# Nanobody mutations against a Fido domain-containing protein

The target is a Fido domain-containing protein from Lactiplantibacillus fabifermentans: MTVYLDAVQLQAMNKQLLAGTGERSFVRNSAGLDSIENLPKQRFFGTEAYPSLPAKLGITYIKLINLHCFEDANKRTAALALAMLADLNGWVLTYSNEELADLTIKVAALNDAQLDYDALYLAIENHLQPR

The starting binder is a nanobody: QVQLVESGGGLVQPGGSLRLSCVASGFPVSRYVMNWFRQAPGKEREFVAGVSGYTGSTYYADSVKGRFTVSRDDAKNTVYLQMNSLKPEDTGVYYCKRGDGDFTDDLWGQGTQVTVSS

The predicted pose of the binder on its target:
Amino acid sequence: MTVYLDAVQLQAMNKQLLAGTGERSFVRNSAGLDSIENLPKQRFFGTEAYPSLPAKLGITYIKLINLHCFEDANKRTAALALAMLADLNGWVLTYSNEELADLTIKVAALNDAQLDYDALYLAIENHLQPR
Amino acid sequence: QVQLVESGGGLVQPGGSLRLSCVASGFPVSRYVMNWFRQAPGKEREFVAGVSGYTGSTYYADSVKGRFTVSRDDAKNTVYLQMNSLKPEDTGVYYCKRGDGDFTDDLWGQGTQVTVSS
């Protein structure tokens, strides 16, 4: 059974990342955060819109980067959420910290027309290792 | 092309006041969280105060609440830190930082020295 992150858990991650430097976490767009919570669960006439784990991980990650639900640390929150969501589902995300940062920056630099979602899901899949 | 430049530091006696300025180039301050940090000799940088880009909300470290005020002038693309009732423990280099830079290249200014000494 797939384990998902909810909006409260996502906010807690953002808060944790910022607390290390004394900076304040603030949710800018709570509706966007609720949307991200539900997006990987979405179904179309009983069929999952994101049926594979890499697709569920990928769409959560992409939207955390791009919807700017927080006032700060959106990219870091997205990177942490990707690793945590993989871990909660029995997988280790094998990107090094530098590789994950570079990927996050690259995704953030692309608009929806430029981003190849399926290529991203495949890249994530190739960097998942069973625990 | 993007830059933050702090100014307004100096030597002041305890109980005095200073106003620091952080002038931004290459981006509008109103689109970002803008934070002040300080670094005392031999210590790590610590958060002082910040202002939200989207809400304009201000927030402060406990050690400066009631004494310092952060503000923003969008027309001048400048963030200010008004420091009142200064104490020797406020001594350090004050840095302006743009938020949401993440990972390798948070945008920092070069800093301005504040010295509080009797």

The site includes the target's Thr21 through Arg28, its Glu71 through Arg76, and helical residues Ala101, Thr104 and Ile105, mixing acidic, basic and nonpolar surfaces. Numbering is sequential along each chain, with no antibody scheme.

All structures and binding effects here are computed, not measured. Every mutation is in the binder, and each variant is compared with the baseline, the best design so far.

## Val33 to Lys, Tyr54 to Arg

What happens with lysine in place of Val33 and arginine in place of Tyr54? Val33 in CDR1 rests against target Glu71, and Tyr54 in CDR2 against target Arg28 and Glu71.

Predicted affinity is far lower, and no reliable pose emerges. Positive charges might seem to suit Glu71, but lysine may crowd the interface and arginine may repel Arg28.

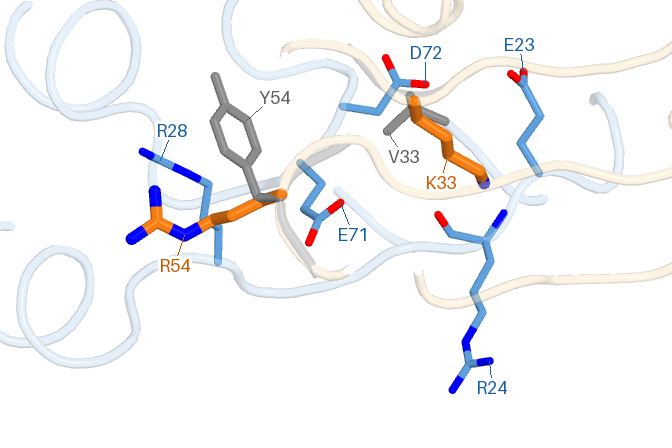
Lys33 and Arg54 overlaid on the baseline pose near target Arg28 and Glu71, with old side chains gray, new ones orange and target residues blue. Each close-up shows one of several predicted models, with close polar atoms joined by dashes; the discussion ignores those that don't recur across predictions.

## Tyr54 to His, Gly99 to Val

How does the binder fare with histidine in place of Tyr54 and valine in place of Gly99? The tyrosine contacts target Arg28 and Glu71, while Gly99 in CDR3 grazes target Asp72.

It is predicted to bind much worse, with no dependable placement. Histidine offers a smaller ring, and valine may restrict a bend that glycine allows.

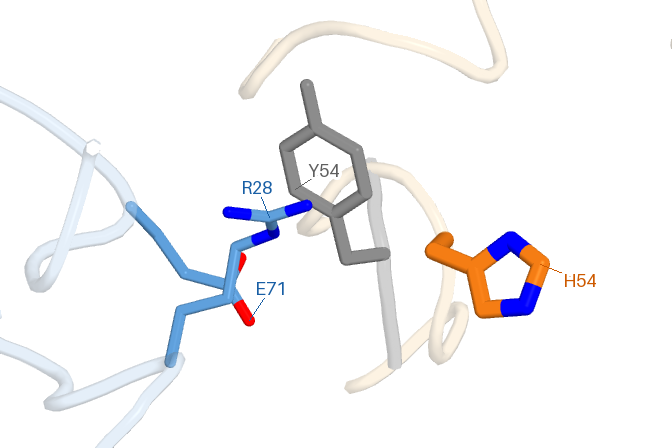
His54 overlaid on the baseline pose beside target Arg28 and Glu71.

## Gly99 to Tyr, Asp102 to Trp

What follows from tyrosine in place of Gly99 and tryptophan in place of Asp102? Gly99 skims target Asp72. Asp102, also in CDR3, lies near that acid, hydrogen-bonds to the target's Lys75 backbone and forms a salt bridge with its Arg76.

The pair is computed to be strongly unfavorable, leaving the pose uncertain. Tryptophan cannot keep the salt bridge, and either ring could crowd the loop.

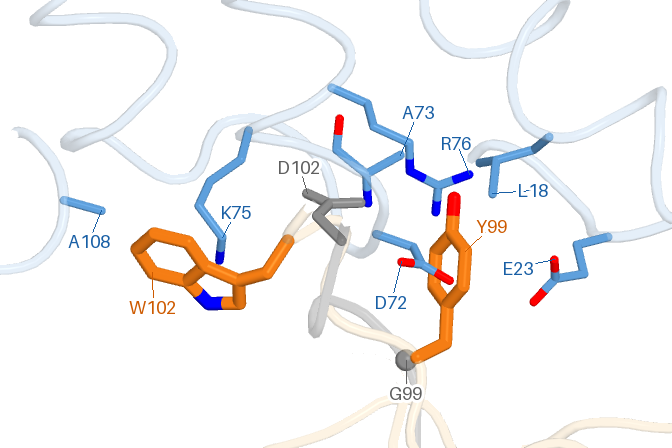
Tyr99 and Trp102 overlaid on the baseline pose near target Asp72, Lys75 and Arg76.

## Gly101 to Trp, Phe103 to Tyr

What about tryptophan in place of Gly101 and tyrosine in place of Phe103, both in CDR3? Gly101 brushes target Lys75, and Phe103 nestles among target Lys75, Arg76, Ala101, Thr104 and Ile105.

Predicted affinity is much lower, and the complex cannot be modelled with confidence. Tryptophan may not fit, or tyrosine's hydroxyl may be buried without a partner.

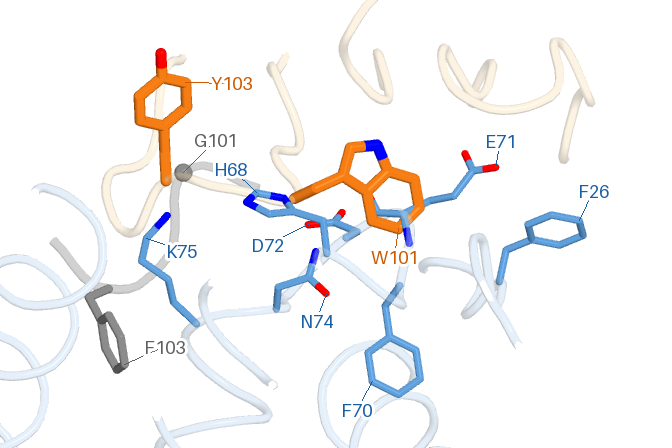
Trp101 and Tyr103 overlaid on the baseline pose, with target Phe26, Asp72 and Lys75.

## Val33 to Thr, Tyr54 to Arg

What is the effect of threonine in place of Val33 and arginine in place of Tyr54? Both original residues touch target Glu71, and the tyrosine also meets target Arg28.

This variant is predicted to bind far worse and finds no convincing pose. Threonine is about valine's size, so suspicion falls on its polarity or on Arg54.

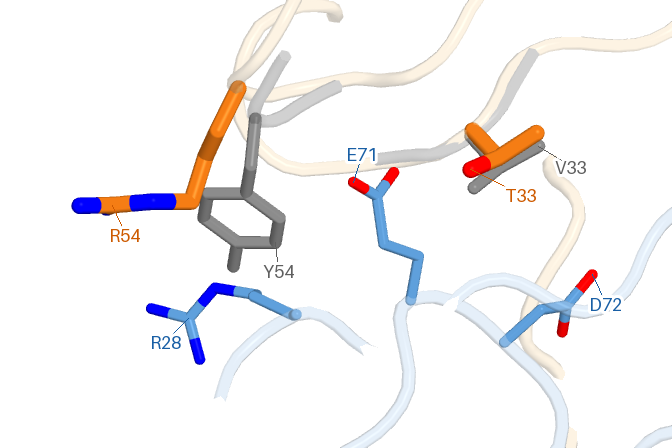
Thr33 and Arg54 overlaid on the baseline pose near target Arg28, Glu71 and Asp72.

## Asp100 to Ser, Gly101 to Arg

How does CDR3 respond to serine in place of Asp100 and arginine in place of Gly101? Asp100 hydrogen-bonds to the target's Asn74 backbone and, through its own backbone, to target Asp72, a like charge. Gly101 lightly touches target Lys75.

The change is computed to be highly unfavorable, with no trustworthy pose. Serine may fall short of Asn74, while arginine brings bulk and positive charge toward Lys75.

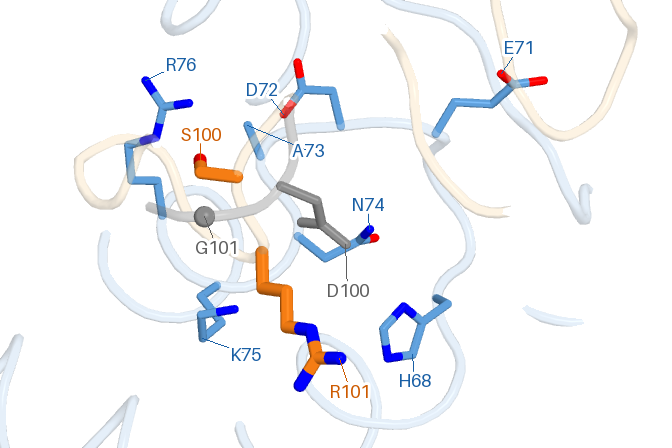
Ser100 and Arg101 overlaid on the baseline pose near target Asp72, Asn74 and Lys75.

## Val33 to Lys, Asp102 to Leu

What comes of lysine in place of Val33 and leucine in place of Asp102? Val33 leans on target Glu71, and Asp102 bonds with the target's Lys75 backbone and Arg76 side chain.

Predicted affinity is far lower, and the binder's position is unresolved. Leucine approximates aspartate's shape without its charge, so the missing salt bridge may matter, though Lys33 could also be responsible.

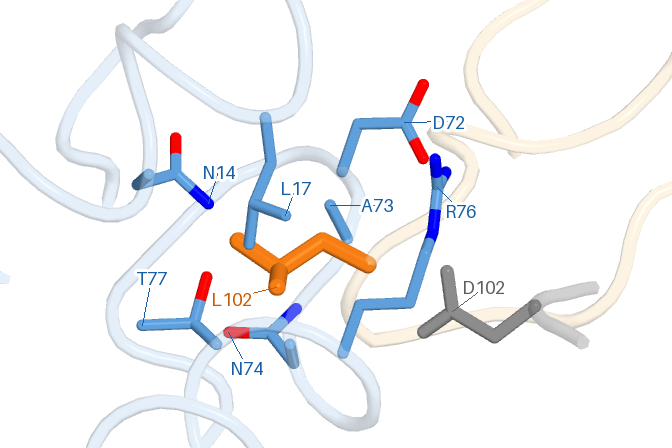
Leu102 overlaid on the baseline pose near target Asp72, Ala73 and Arg76.

## Val33 to Tyr, Asp100 to Asn

What results from tyrosine in place of Val33 and asparagine in place of Asp100? Val33 contacts target Glu71, while Asp100 hydrogen-bonds with target Asp72 and Asn74.

The binder is predicted to bind much worse, without a credible pose. Asparagine removes a like charge beside Asp72, but may accept backbone hydrogen bonds less well. Tyrosine may simply be too large.

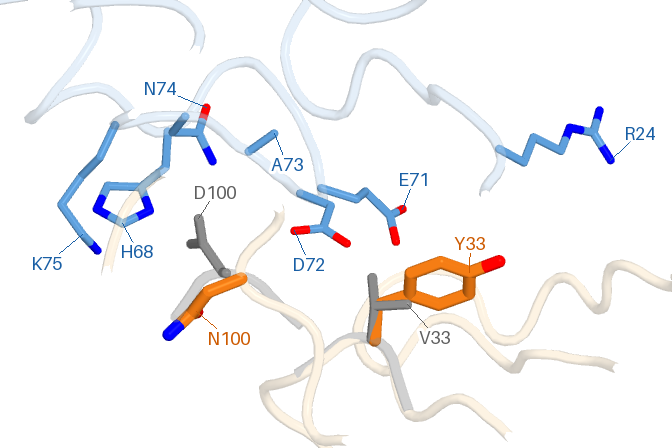
Tyr33 and Asn100 overlaid on the baseline pose near target Glu71, Asp72 and Asn74.

## Thr58 to Val, Tyr59 to His

What happens in CDR2 with valine in place of Thr58 and histidine in place of Tyr59? Thr58 has no consistent target contact, and Tyr59 lies against target Arg24.

Predicted affinity is lower. Val58 grazes Arg24, while His59 keeps that contact and adds a hydrogen bond to the target's Gly22 backbone. The contacts do not explain the decline, though tyrosine's larger ring may cover arginine better.

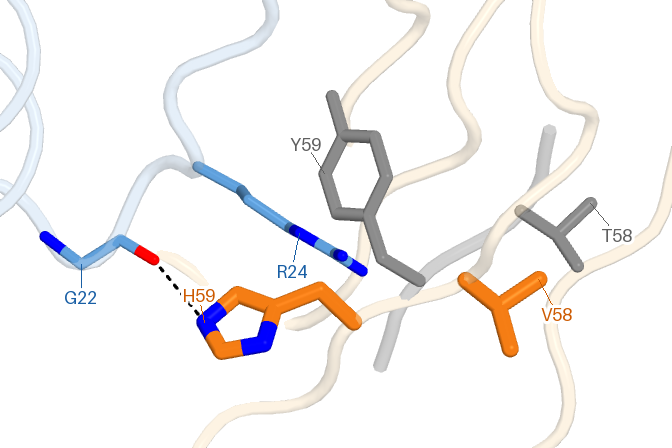
Val58 and His59 beside target Gly22 and Arg24.

## Val33 to Gly, Tyr54 to Arg

How do glycine in place of Val33 and arginine in place of Tyr54 fare? The valine sits against target Glu71, the tyrosine against target Glu71 and Arg28.

They are computed to be unfavorable, and the pose shifts. Gly33 scarcely reaches Glu71, while Arg54 lies against Arg28 and makes a backbone hydrogen bond to Glu71. Binder Asp100 loses its closeness to target Asp72's charge.

Alongside Arg54, glycine costs less than lysine or threonine, suggesting that a small residue at 33 leaves room to adjust. The starting design remains the baseline.

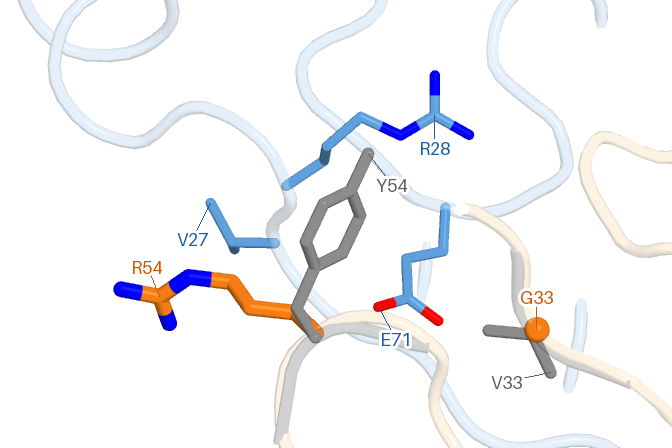
Gly33 and Arg54 near target Arg28 and Glu71, with the old binder overlaid on the new pose.

## Val33 to Ala, Asp106 to Val

What follows from alanine in place of Val33 and valine in place of Asp106? Val33 touches target Glu71, while Asp106 in CDR3 has no lasting target contact.

Predicted affinity is higher, and both mutations enter the baseline. Ala33 only brushes Glu71, and Val106 makes no steady contact. Elsewhere, binder Ser57 meets target Phe26, binder Asp105 gains a salt bridge with target Lys75, and Asp100's like-charge contact with Asp72 disappears. Either mutation may help the loops settle differently.

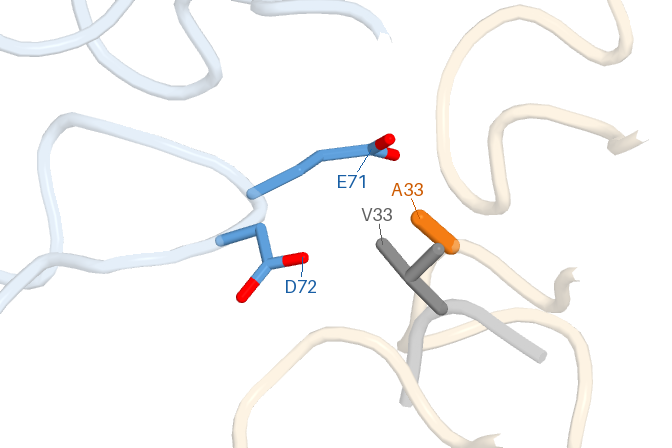
Ala33 beside target Glu71 and Asp72.

## Arg31 to Gln, Gly99 to Val

What about glutamine in place of Arg31 and valine in place of Gly99? Arg31 in CDR1 makes a backbone hydrogen bond to target Arg28, and Gly99 now skims target Glu71 and Asp72.

The variant is predicted to bind far worse than the new baseline, and its pose is unreliable. Glutamine could keep a backbone bond, which points tentatively to Val99 distorting CDR3.

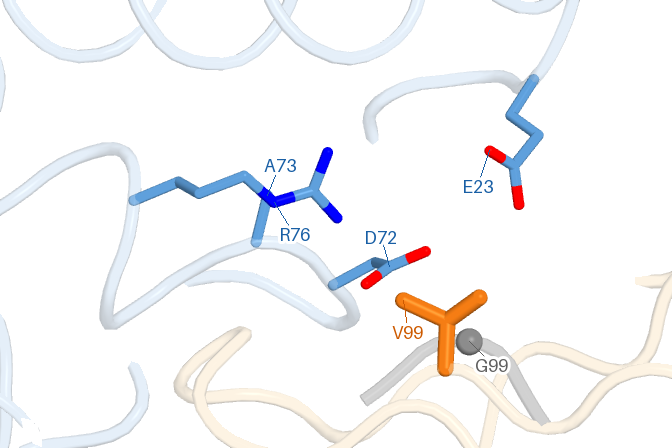
Val99 overlaid on the baseline pose near target Glu23, Asp72 and Arg76.

## Tyr54 to Lys, Gly101 to Ala

What is the effect of lysine in place of Tyr54 and alanine in place of Gly101? These residues now make backbone hydrogen bonds to target Glu71 and Arg76, respectively.

Predicted affinity is much lower, with no well-defined complex. Lysine may repel target Arg28, and even alanine's methyl group could disturb a turn built on glycine.

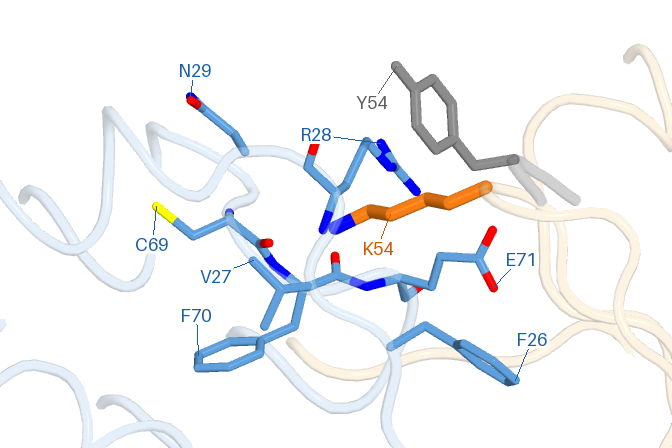
Lys54 overlaid on the baseline pose near target Phe26, Arg28 and Glu71.

## Val29 to Phe, Tyr54 to Asp

What comes of phenylalanine in place of Val29 and aspartate in place of Tyr54? Val29 in CDR1 has no regular target contact, and Tyr54's backbone hydrogen-bonds to target Glu71.

The pair is computed to be favorable and joins the baseline. Phe29 makes no steady contact, and Asp54 sits near Glu71's like charge. Binder Asp100 presses against target Asp72, despite their shared charge, and gains a hydrogen bond to the target's Ala73 backbone. Binder Ser52, Ser57 and Tyr59 lose touch with target Phe26.

These contacts do not clearly explain the gain. Asp54 may suit nearby Arg28, although no salt bridge appears, or Phe29 may brace CDR1.

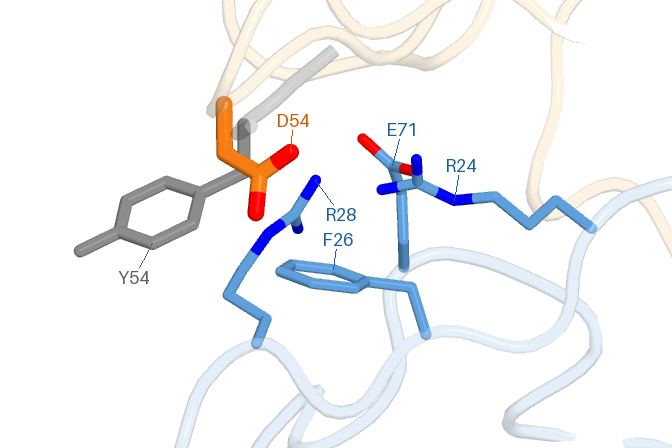
Asp54 among target Arg24, Phe26, Arg28 and Glu71.

## Phe103 to Leu, Asp105 to Ser

How does CDR3 respond to leucine in place of Phe103 and serine in place of Asp105? Phe103 fits among target Lys75, Arg76, Ala101, Thor104 and Ile105, while Asp105 touches Ile105 and forms a salt bridge with Lys75.

The binder is predicted to bind much worse and has no dependable pose, so neither mutation is kept. Leucine may underfill the pocket, and serine gives up the charge pairing.

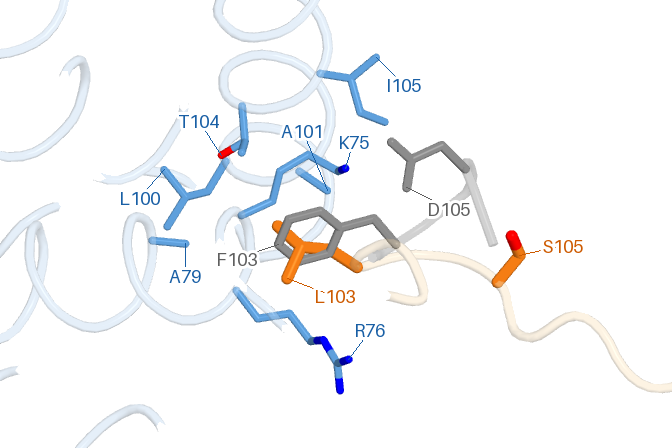
Leu103 and Ser105 overlaid on the baseline pose near target Lys75, Thr104 and Ile105.

## The resulting design

The best design carries Phe29, Ala33, Asp54 and Val106: QVQLVESGGGLVQPGGSLRLSCVASGFPFSRYAMNWFRQAPGKEREFVAGVSGDTGSTYYADSVKGRFTVSRDDAKNTVYLQMNSLKPEDTGVYYCKRGDGDFTDVLWGQGTQVTVSS

Its predicted affinity is far higher than the starting design's, and its interface is modelled with confidence.

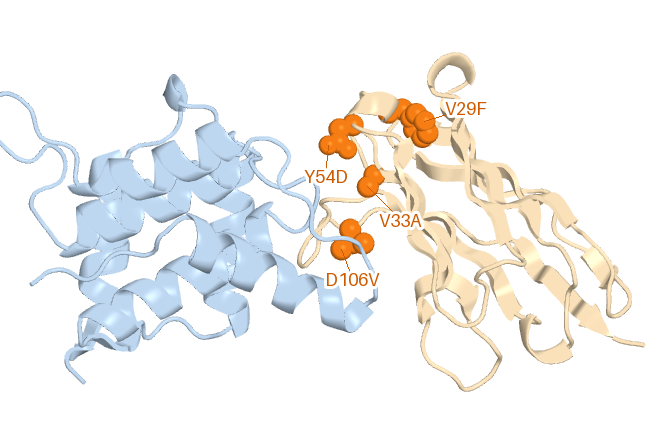
The final complex, with the target pale blue, the binder pale orange and the mutated side chains as orange spheres.

## What does this target want from a binder?

The predictions favor an acidic CDR3 with an aromatic anchor. Binder Asp100 hydrogen-bonds along the target's Asp72 to Lys75, Asp102 pairs with its Lys75 and Arg76, and Asp105 with its Lys75. Phe103 fills the space between those basic residues and target Ala101, Thr104 and Ile105.

Elsewhere, binder Asn35 and Lys97 give target Glu23 a hydrogen bond and a countercharge, flanked by framework Phe37 and Phe47. Binder Tyr59 covers target Arg24, while Ser52 and a small Ala33 accommodate target Glu71.

The predictions favor aspartate at binder position 54 and glycines at 99 and 101. They disfavor variants with a long or bulky residue at 33, a positive charge at 54, or replacements for Phe103 and the aspartates at 100, 102 and 105. Because the mutations come in pairs, each of these preferences remains an inference.